The target is a DNA-binding PadR family transcriptional regulator from Sphingopyxis sp. JAI128.

Target sequence: MTGELRRGSLVIAVLCGLQEERSGGALKVRLADSGVSITEGALYPMLRRLEVQGLLQSQWRMHDSRKKRFYLLTPDGQRARDFLLSNWRTFDTAFEGLRS

Starting minibinder: SITEEELILFIIAVNIEHMQNLARIVEKKIKNEPLSEELKEIIRNLLRIIRDFSNRHERILKKMGTKESKKRIKELKEIKKRIKKLEKMLD

Structure prediction before any mutation:
Amino acid sequence: MTGELRRGSLVIAVLCGLQEERSGGALKVRLADSGVSITEGALYPMLRRLEVQGLLQSQWRMHDSRKKRFYLLTPDGQRARDFLLSNWRTFDTAFEGLRS
Amino acid sequence: SITEEELILFIIAVNIEHMQNLARIVEKKIKNEPLSEELKEIIRNLLRIIRDFSNRHERILKKMGTKESKKRIKELKEIKKRIKKLEKMLD
């Protein structure tokens, strides 16, 4: 039950996973560590869409002698995350009673 | 930069997807498992929360006059129809 819920709310997970600036690869690892599995084919189009919408921004940086694109929430992205997380906690708290 | 209206529509769109997923999961549980009266009450509470969010979002959207806001209102009405059906299945 909980796994299907996480899959269905990938946008919320991505916004929460960018509480700190991260590369796309690091974000994917961070999400997997939290039990959220997402393919690169789904993740990067979502990141692009959120950036076009003004909720993310990205910047190229040198990291370990390689150029990597790092993503960061804009102020609007932070507001969206906070609202969605608050709503999510209400749903998740009610849903915890169904886990077994 | 994103407008306040665009931000509200984004938030509501994500919440709609989330509520649709919850309803789908709940429906599978109702149809595929024997439910104790305790579990039925937990499910009824979750369905009531989904309805409450749907009603609040619909009220916000009705103050807008865009094509997107009207599309989201239709989705919220479908969610509420689904919630009512699921509540009857628990009776």

None of these binders was made or tested; all structures and binding effects are predictions.

The first variant combined four binder mutations: E4S, L22A, I43P and F53L. In helix 1, E4 had formed a salt bridge with target R79, and L22 had rested against target F91 and F95. In helix 2, I43 had touched target L98, and F53 had covered target N87, T90 and F91. The combination was predicted to be severely damaging and gave no reliable bound structure. Lost charge, smaller hydrophobic side chains and a helix-breaking proline could all have contributed.

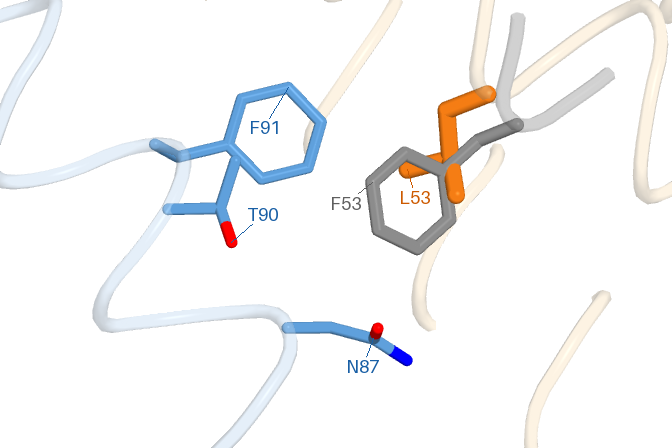
F53L beside target N87, T90 and F91, with the old side chain in gray, the new one in orange and target residues in blue. Each close-up shows one of several predicted models, with close polar atoms joined by dashes; only those that persist from model to model count as bonds in the text.

R24E reversed a charge in helix 1, at a position with no consistent target contact. Predicted binding hardly changed, so the starting design remained the parent sequence. The glutamate formed a salt bridge with target R6, but such pairs often gain little when they compete with water.

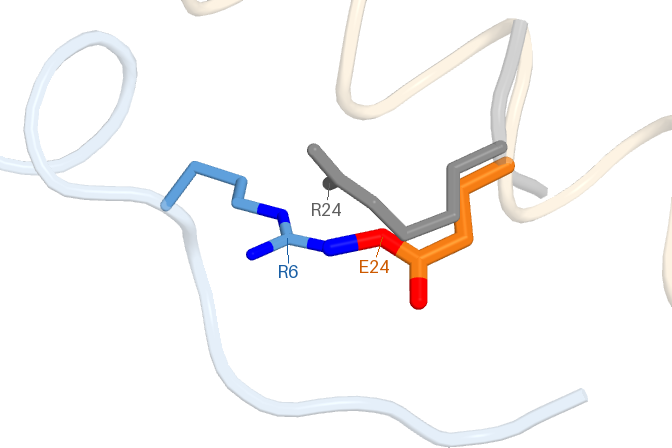
R24E and target R6.

V14F enlarged a helix 1 valine that sat against target V11, I12 and L84. This variant was predicted to bind worse. The phenylalanine had the same neighbors, and binder F10 now also reached target L84, so the cost may have come from crowding a spot suited to a smaller side chain.

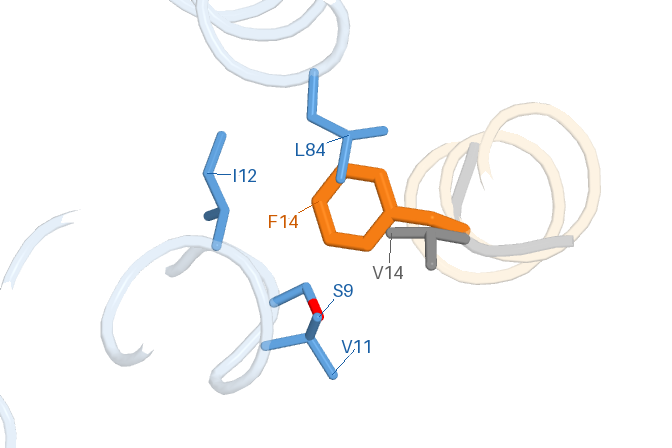
V14F among target S9, V11, I12 and L84.

I43A trimmed the helix 2 isoleucine that touched target L98. The mutation was predicted to be strongly advantageous and entered the parent sequence. Alanine still touched L98, so the contacts alone did not explain the gain. Its small size may have let the helix settle more comfortably, and alanine also favors helical structure.

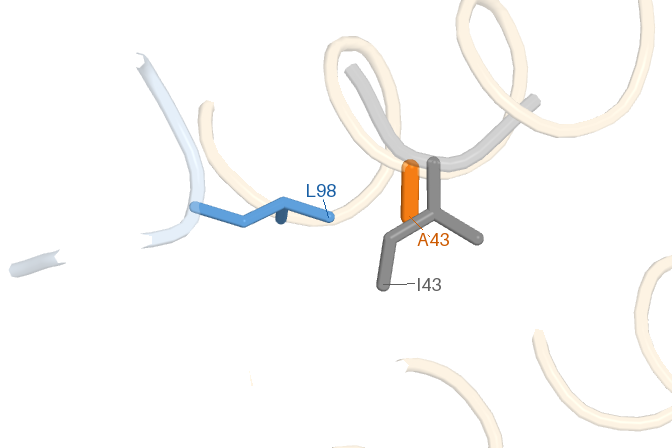
I43A next to target L98.

At the binder's N-terminus, S1H replaced a serine that only grazed target D76. It was predicted to be tolerated, without benefit, and was not kept. The histidine brushed target G54 and D76, probably too lightly to matter.

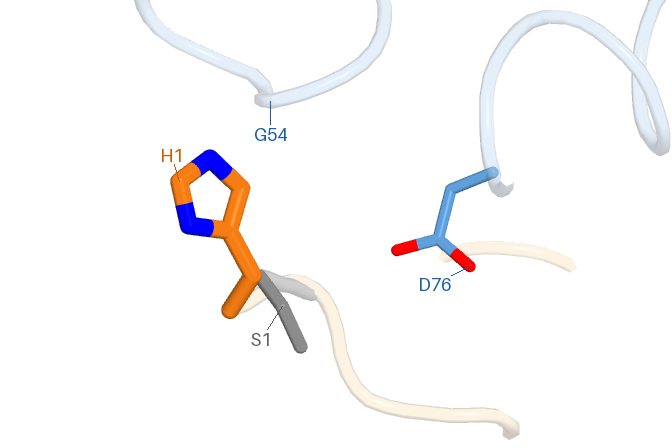
S1H near target G54 and D76.

R24E was then tried on the parent sequence carrying A43, where the arginine still lacked a steady partner. Predicted binding was again about the same, and the mutation was dropped. The salt bridge to target R6 reappeared, while binder I2 gained contact with target L55 and lost a backbone hydrogen bond to target D76, apparently with little net effect.

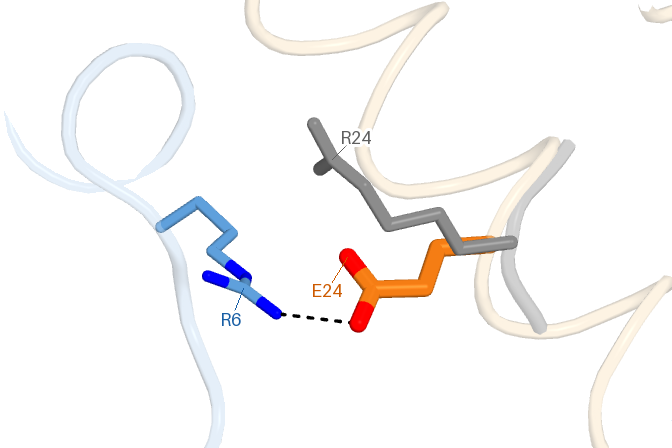
R24E beside target R6.

I42T put a smaller, more polar residue where helix 2 met target G97 and L98. The change was predicted to be neutral, leaving the parent sequence as it was. Threonine kept both contacts, suggesting that this position did not need a large hydrophobic group.

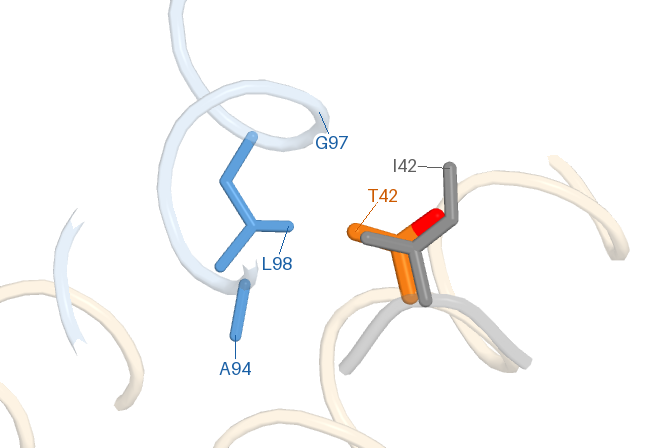
I42T with target A94, G97 and L98.

The next variant joined I42T to E17D, P34K and L39K. Binder E17, in helix 1, had lain against target G8, while P34 sat in a loop without a steady contact. In helix 2, L39 had skimmed target G97 and L98, the residues that I42 also touched. Predicted to bind better, this variant became the parent sequence. D17 added a hydrogen bond to the backbone of target G8, K39 made one to the backbone of target S100, and T42 held its contacts. K34 stayed off the interface, and binder I2 lost its backbone hydrogen bond to target D76. The new polar contacts may explain the gain, though no single mutation could be credited.

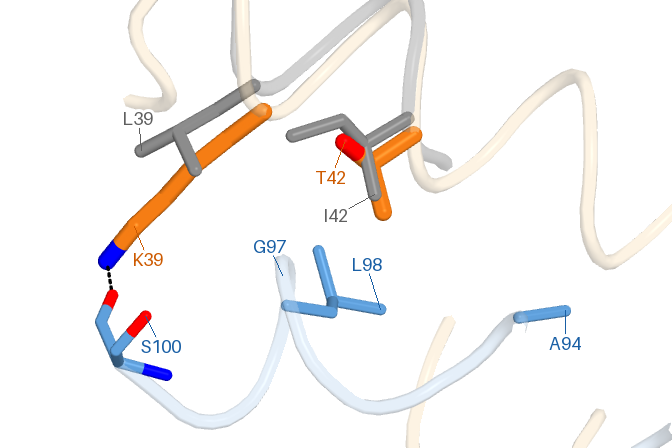
I42T and L39K alongside target A94, G97, L98 and S100.

L46F introduced an aromatic ring in helix 2, where leucine had nestled against target A94 and F95. The mutation was predicted to be damaging. Phenylalanine kept those partners and added target F91, and binder V26 now touched target F95. As at position 14, the extra contacts may have reflected crowding rather than a better fit.

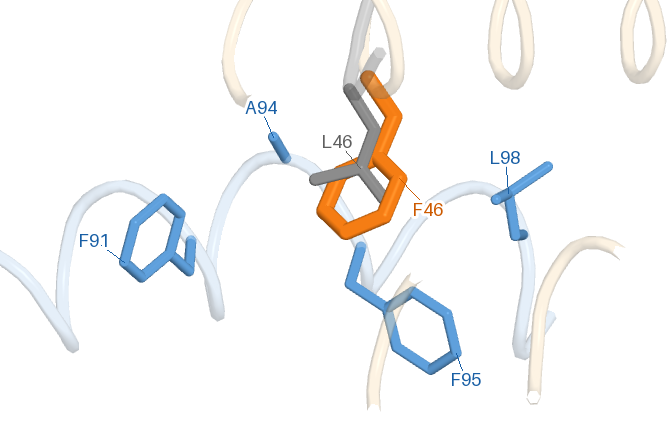
L46F among target F91, A94, F95 and L98.

I2F, E4Y, V14L and N21M altered the N-terminal loop and helix 1 together. I2 had touched target D76, E4 had paired with target R79, V14 had met target G8, I12 and L84, and N21 had leaned on target R6. The variant was predicted to bind far worse and could not be placed reliably on the target. Removing the salt bridge and enlarging position 14 were plausible causes, but neither was isolated.

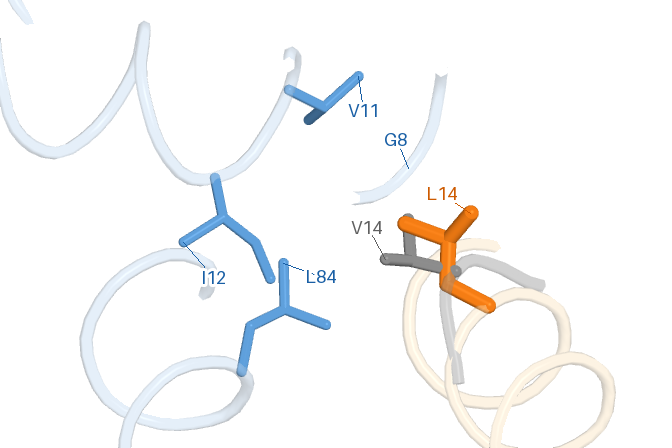
V14L with target G8, V11, I12 and L84.

Another variant carried I2D, I11G, A43M and L46F. On the target, I2 had contacted D76, I11 had covered A80, F83 and L84, A43 had touched L98, and L46 had met A94 and F95. These mutations were predicted to be highly damaging, with no dependable model of the complex. Glycine probably removed hydrophobic packing and loosened helix 1, while the aspartate may have repelled target D76. Added bulk at positions 43 and 46 could have compounded the harm.

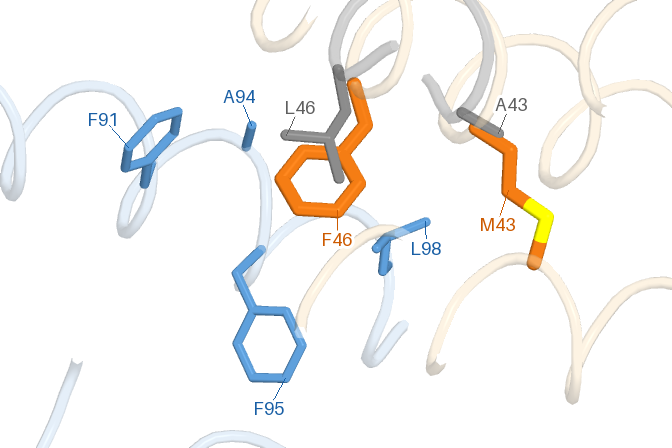
L46F and A43M beside target F91, A94, F95 and L98.

H18N changed a helix 1 histidine that hydrogen-bonded to target S9 and lay against target W88 and F91. It was predicted to be advantageous and joined the parent sequence. Asparagine gave up the aromatic neighbors, sitting instead against target G8 and hydrogen-bonding to the backbone of S9. A compact amide may suit this stretch, where glycine leaves the target's main chain accessible.

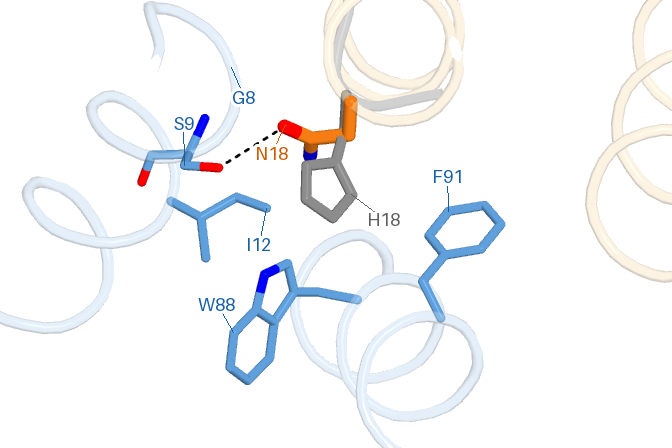
H18N with target G8, S9, I12, W88 and F91.

F10L replaced the helix 1 ring that spanned target L50, Q53, L55 and A80. The resulting variant was predicted to bind worse. Leucine reached only L55, and binder I11 also lost touch with target A80. This broad patch seemed to need the reach of phenylalanine as well as its hydrophobicity.

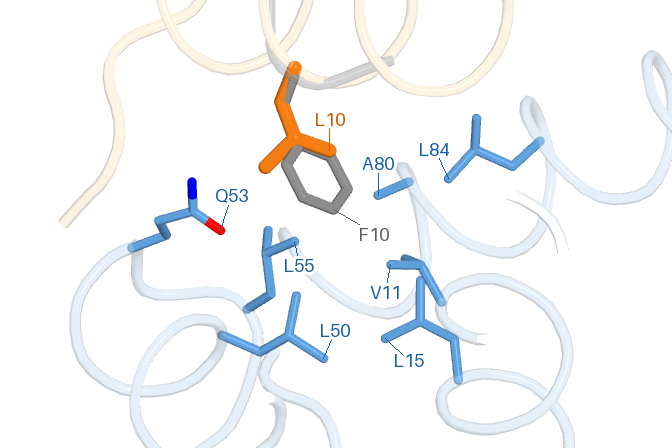
F10L among target V11, L15, L50, Q53, L55, A80 and L84.

A13G in helix 1, R82K in helix 3, and the loop mutations M64I and D91Q all changed residues with no lasting target contact. Together they were predicted to be tolerated, with no real gain, and were not carried forward. The replacements did not engage the target either, which probably explained the lack of effect.

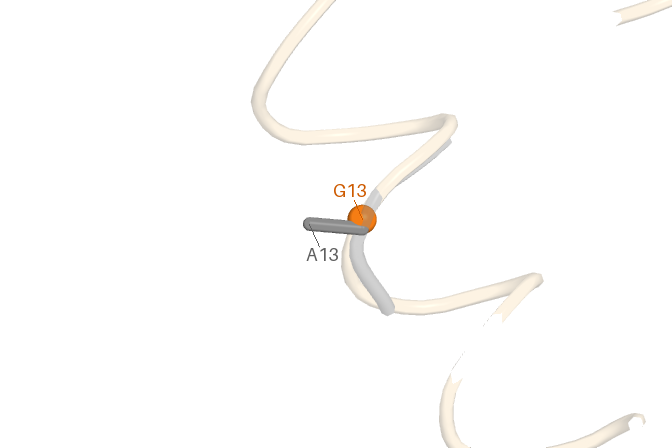
A13G, with no target residue close enough to be drawn.

E4D, K39R, L46Y and F53L came next. Binder E4 had paired with target R79, and K39 by now only brushed target G97, L98 and S100. L46 had rested on target A94 and F95, and F53 on target N87, T90 and F91. Much worse binding was predicted. D4 kept the salt bridge, and R39 and Y46 hydrogen-bonded to the target backbone at S100 and A94, respectively. However, Y46 traded target F95 for T93, L53 retained only target F91, and binder T42 and A43 lost target G97 and L98, respectively. The new hydrogen bonds apparently could not make up for poorer packing along helix 2.

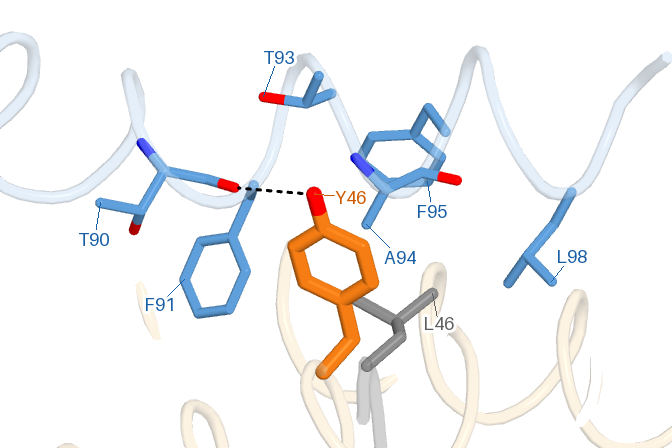
L46Y with target T90, F91, T93, A94, F95 and L98.

L7Q, N18P and M19L in helix 1 were combined with T42Q in helix 2. On the target, L7 had lain against R79 and A80, N18 against G8 and S9, M19 against F91, and T42 against G97 and L98. The set was predicted to be very damaging. L19 and Q42 kept their partners, but Q7 made only glancing contacts, and P18 touched target G8 and W88 without the hydrogen bond to S9. Despite some gains elsewhere, binder E4 lost its salt bridge and D17 its hydrogen bond. Proline may have distorted helix 1 while glutamine weakened its hydrophobic face.

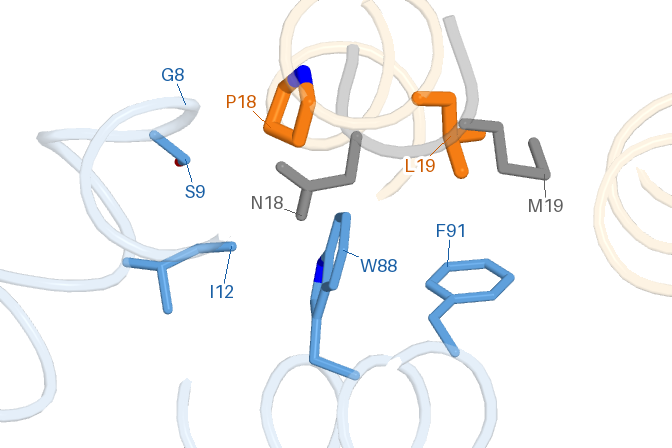
N18P and M19L near target G8, S9, I12, W88 and F91.

A further variant combined F10M, I25E, A43E and F53Y. F10 had filled the patch around target L55, and I25, in helix 1, had touched target E4 and F95. A43 had met target L98, and F53 had covered target N87, T90 and F91. This variant was predicted to bind far worse, and no trustworthy bound arrangement emerged. Placing negative charges against hydrophobic residues and removing the ring at position 10 were likely contributors.

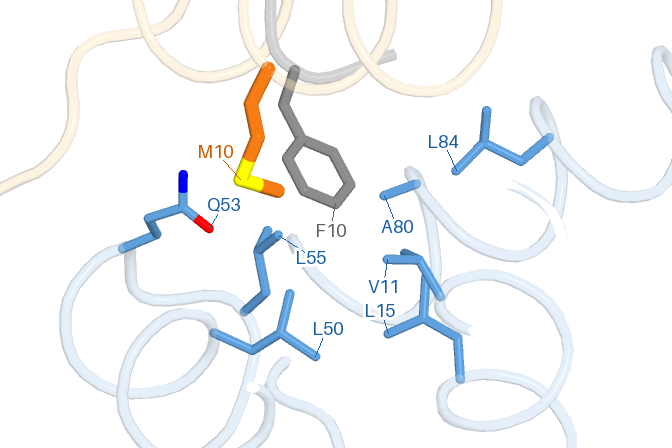
F10M, laid onto the parent sequence's pose, with target V11, L15, L50, Q53, L55, A80 and L84.

K28D, K39E, T42S and D52G were tried together. K28 in helix 1 and D52 in helix 2 had no steady partners, K39 had grazed target G97, L98 and S100, and T42 had sat against G97 and L98. The mutations were predicted to be tolerated but brought no improvement, so the parent sequence stood. S42 preserved its contacts and E39 still brushed G97 and L98, suggesting a permissive edge of the interface.

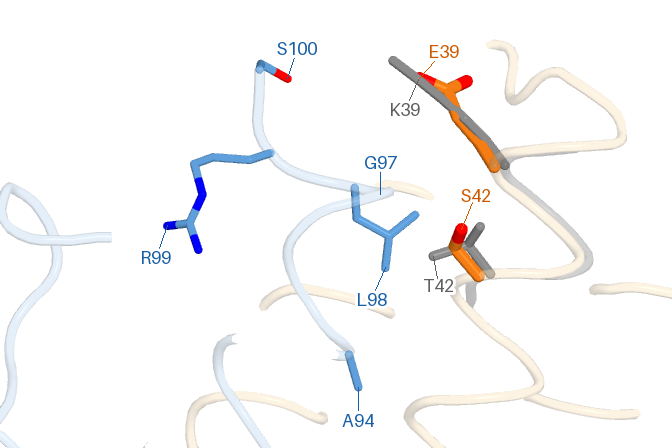
T42S and K39E beside target A94, G97, L98, R99 and S100.

R24K exchanged one positive residue for another in helix 1, where the arginine now lay close to the like-charged target R6. Predicted binding was essentially unchanged, and the mutation was not retained. Lysine made no consistent contact, so any repulsion it relieved was probably minor.

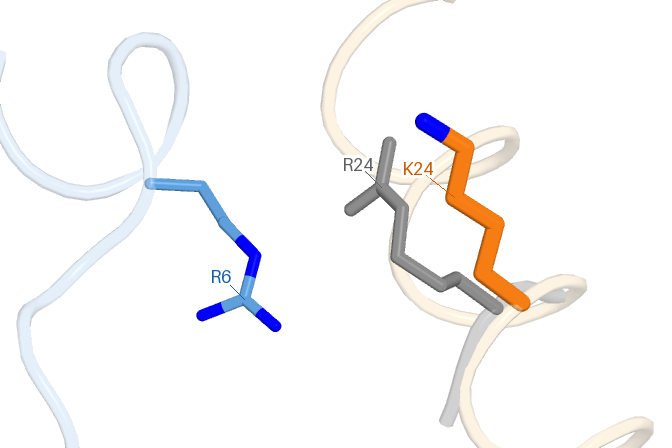
R24K and target R6.

The best design carried E17D, H18N, P34K, L39K, I42T and I43A. It was predicted to bind far better than the starting design, with a confidently modelled interface.

Final sequence: SITEEELILFIIAVNIDNMQNLARIVEKKIKNEKLSEEKKETARNLLRIIRDFSNRHERILKKMGTKESKKRIKELKEIKKRIKKLEKMLD

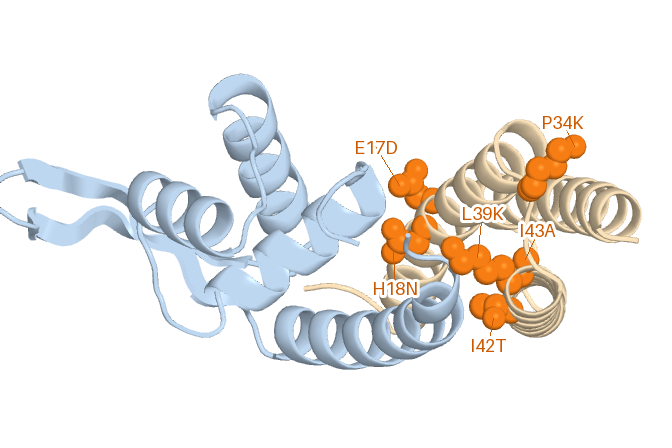
The final complex, with the target in pale blue, the binder in pale orange and side chains that differ from the start as orange spheres.

For this target, the predictions favor a closely fitted, largely hydrophobic face built from two helices. In binder helix 1, L7, F10, I11 and V14 cover the surface around target L55, A80 and L84, with a salt bridge from binder E4 to target R79 alongside. Binder M19, L22, I25, L46, I49 and F53 surround target F91 and F95. Size matters by position: phenylalanine is favored over leucine at 10, valine and leucine over phenylalanine at 14 and 46, respectively, and alanine strongly over isoleucine at 43.

Near the backbone of target G8 and S9, the predictions favor short polar side chains: asparagine at binder position 18 and, less certainly, aspartate at 17. Positions 1, 24, 39 and 42 appear to allow some variety. The combined variants suggest avoiding proline in the interface helices, glycine or charge in place of central hydrophobic contacts, and hydrogen bonds gained at the expense of packing.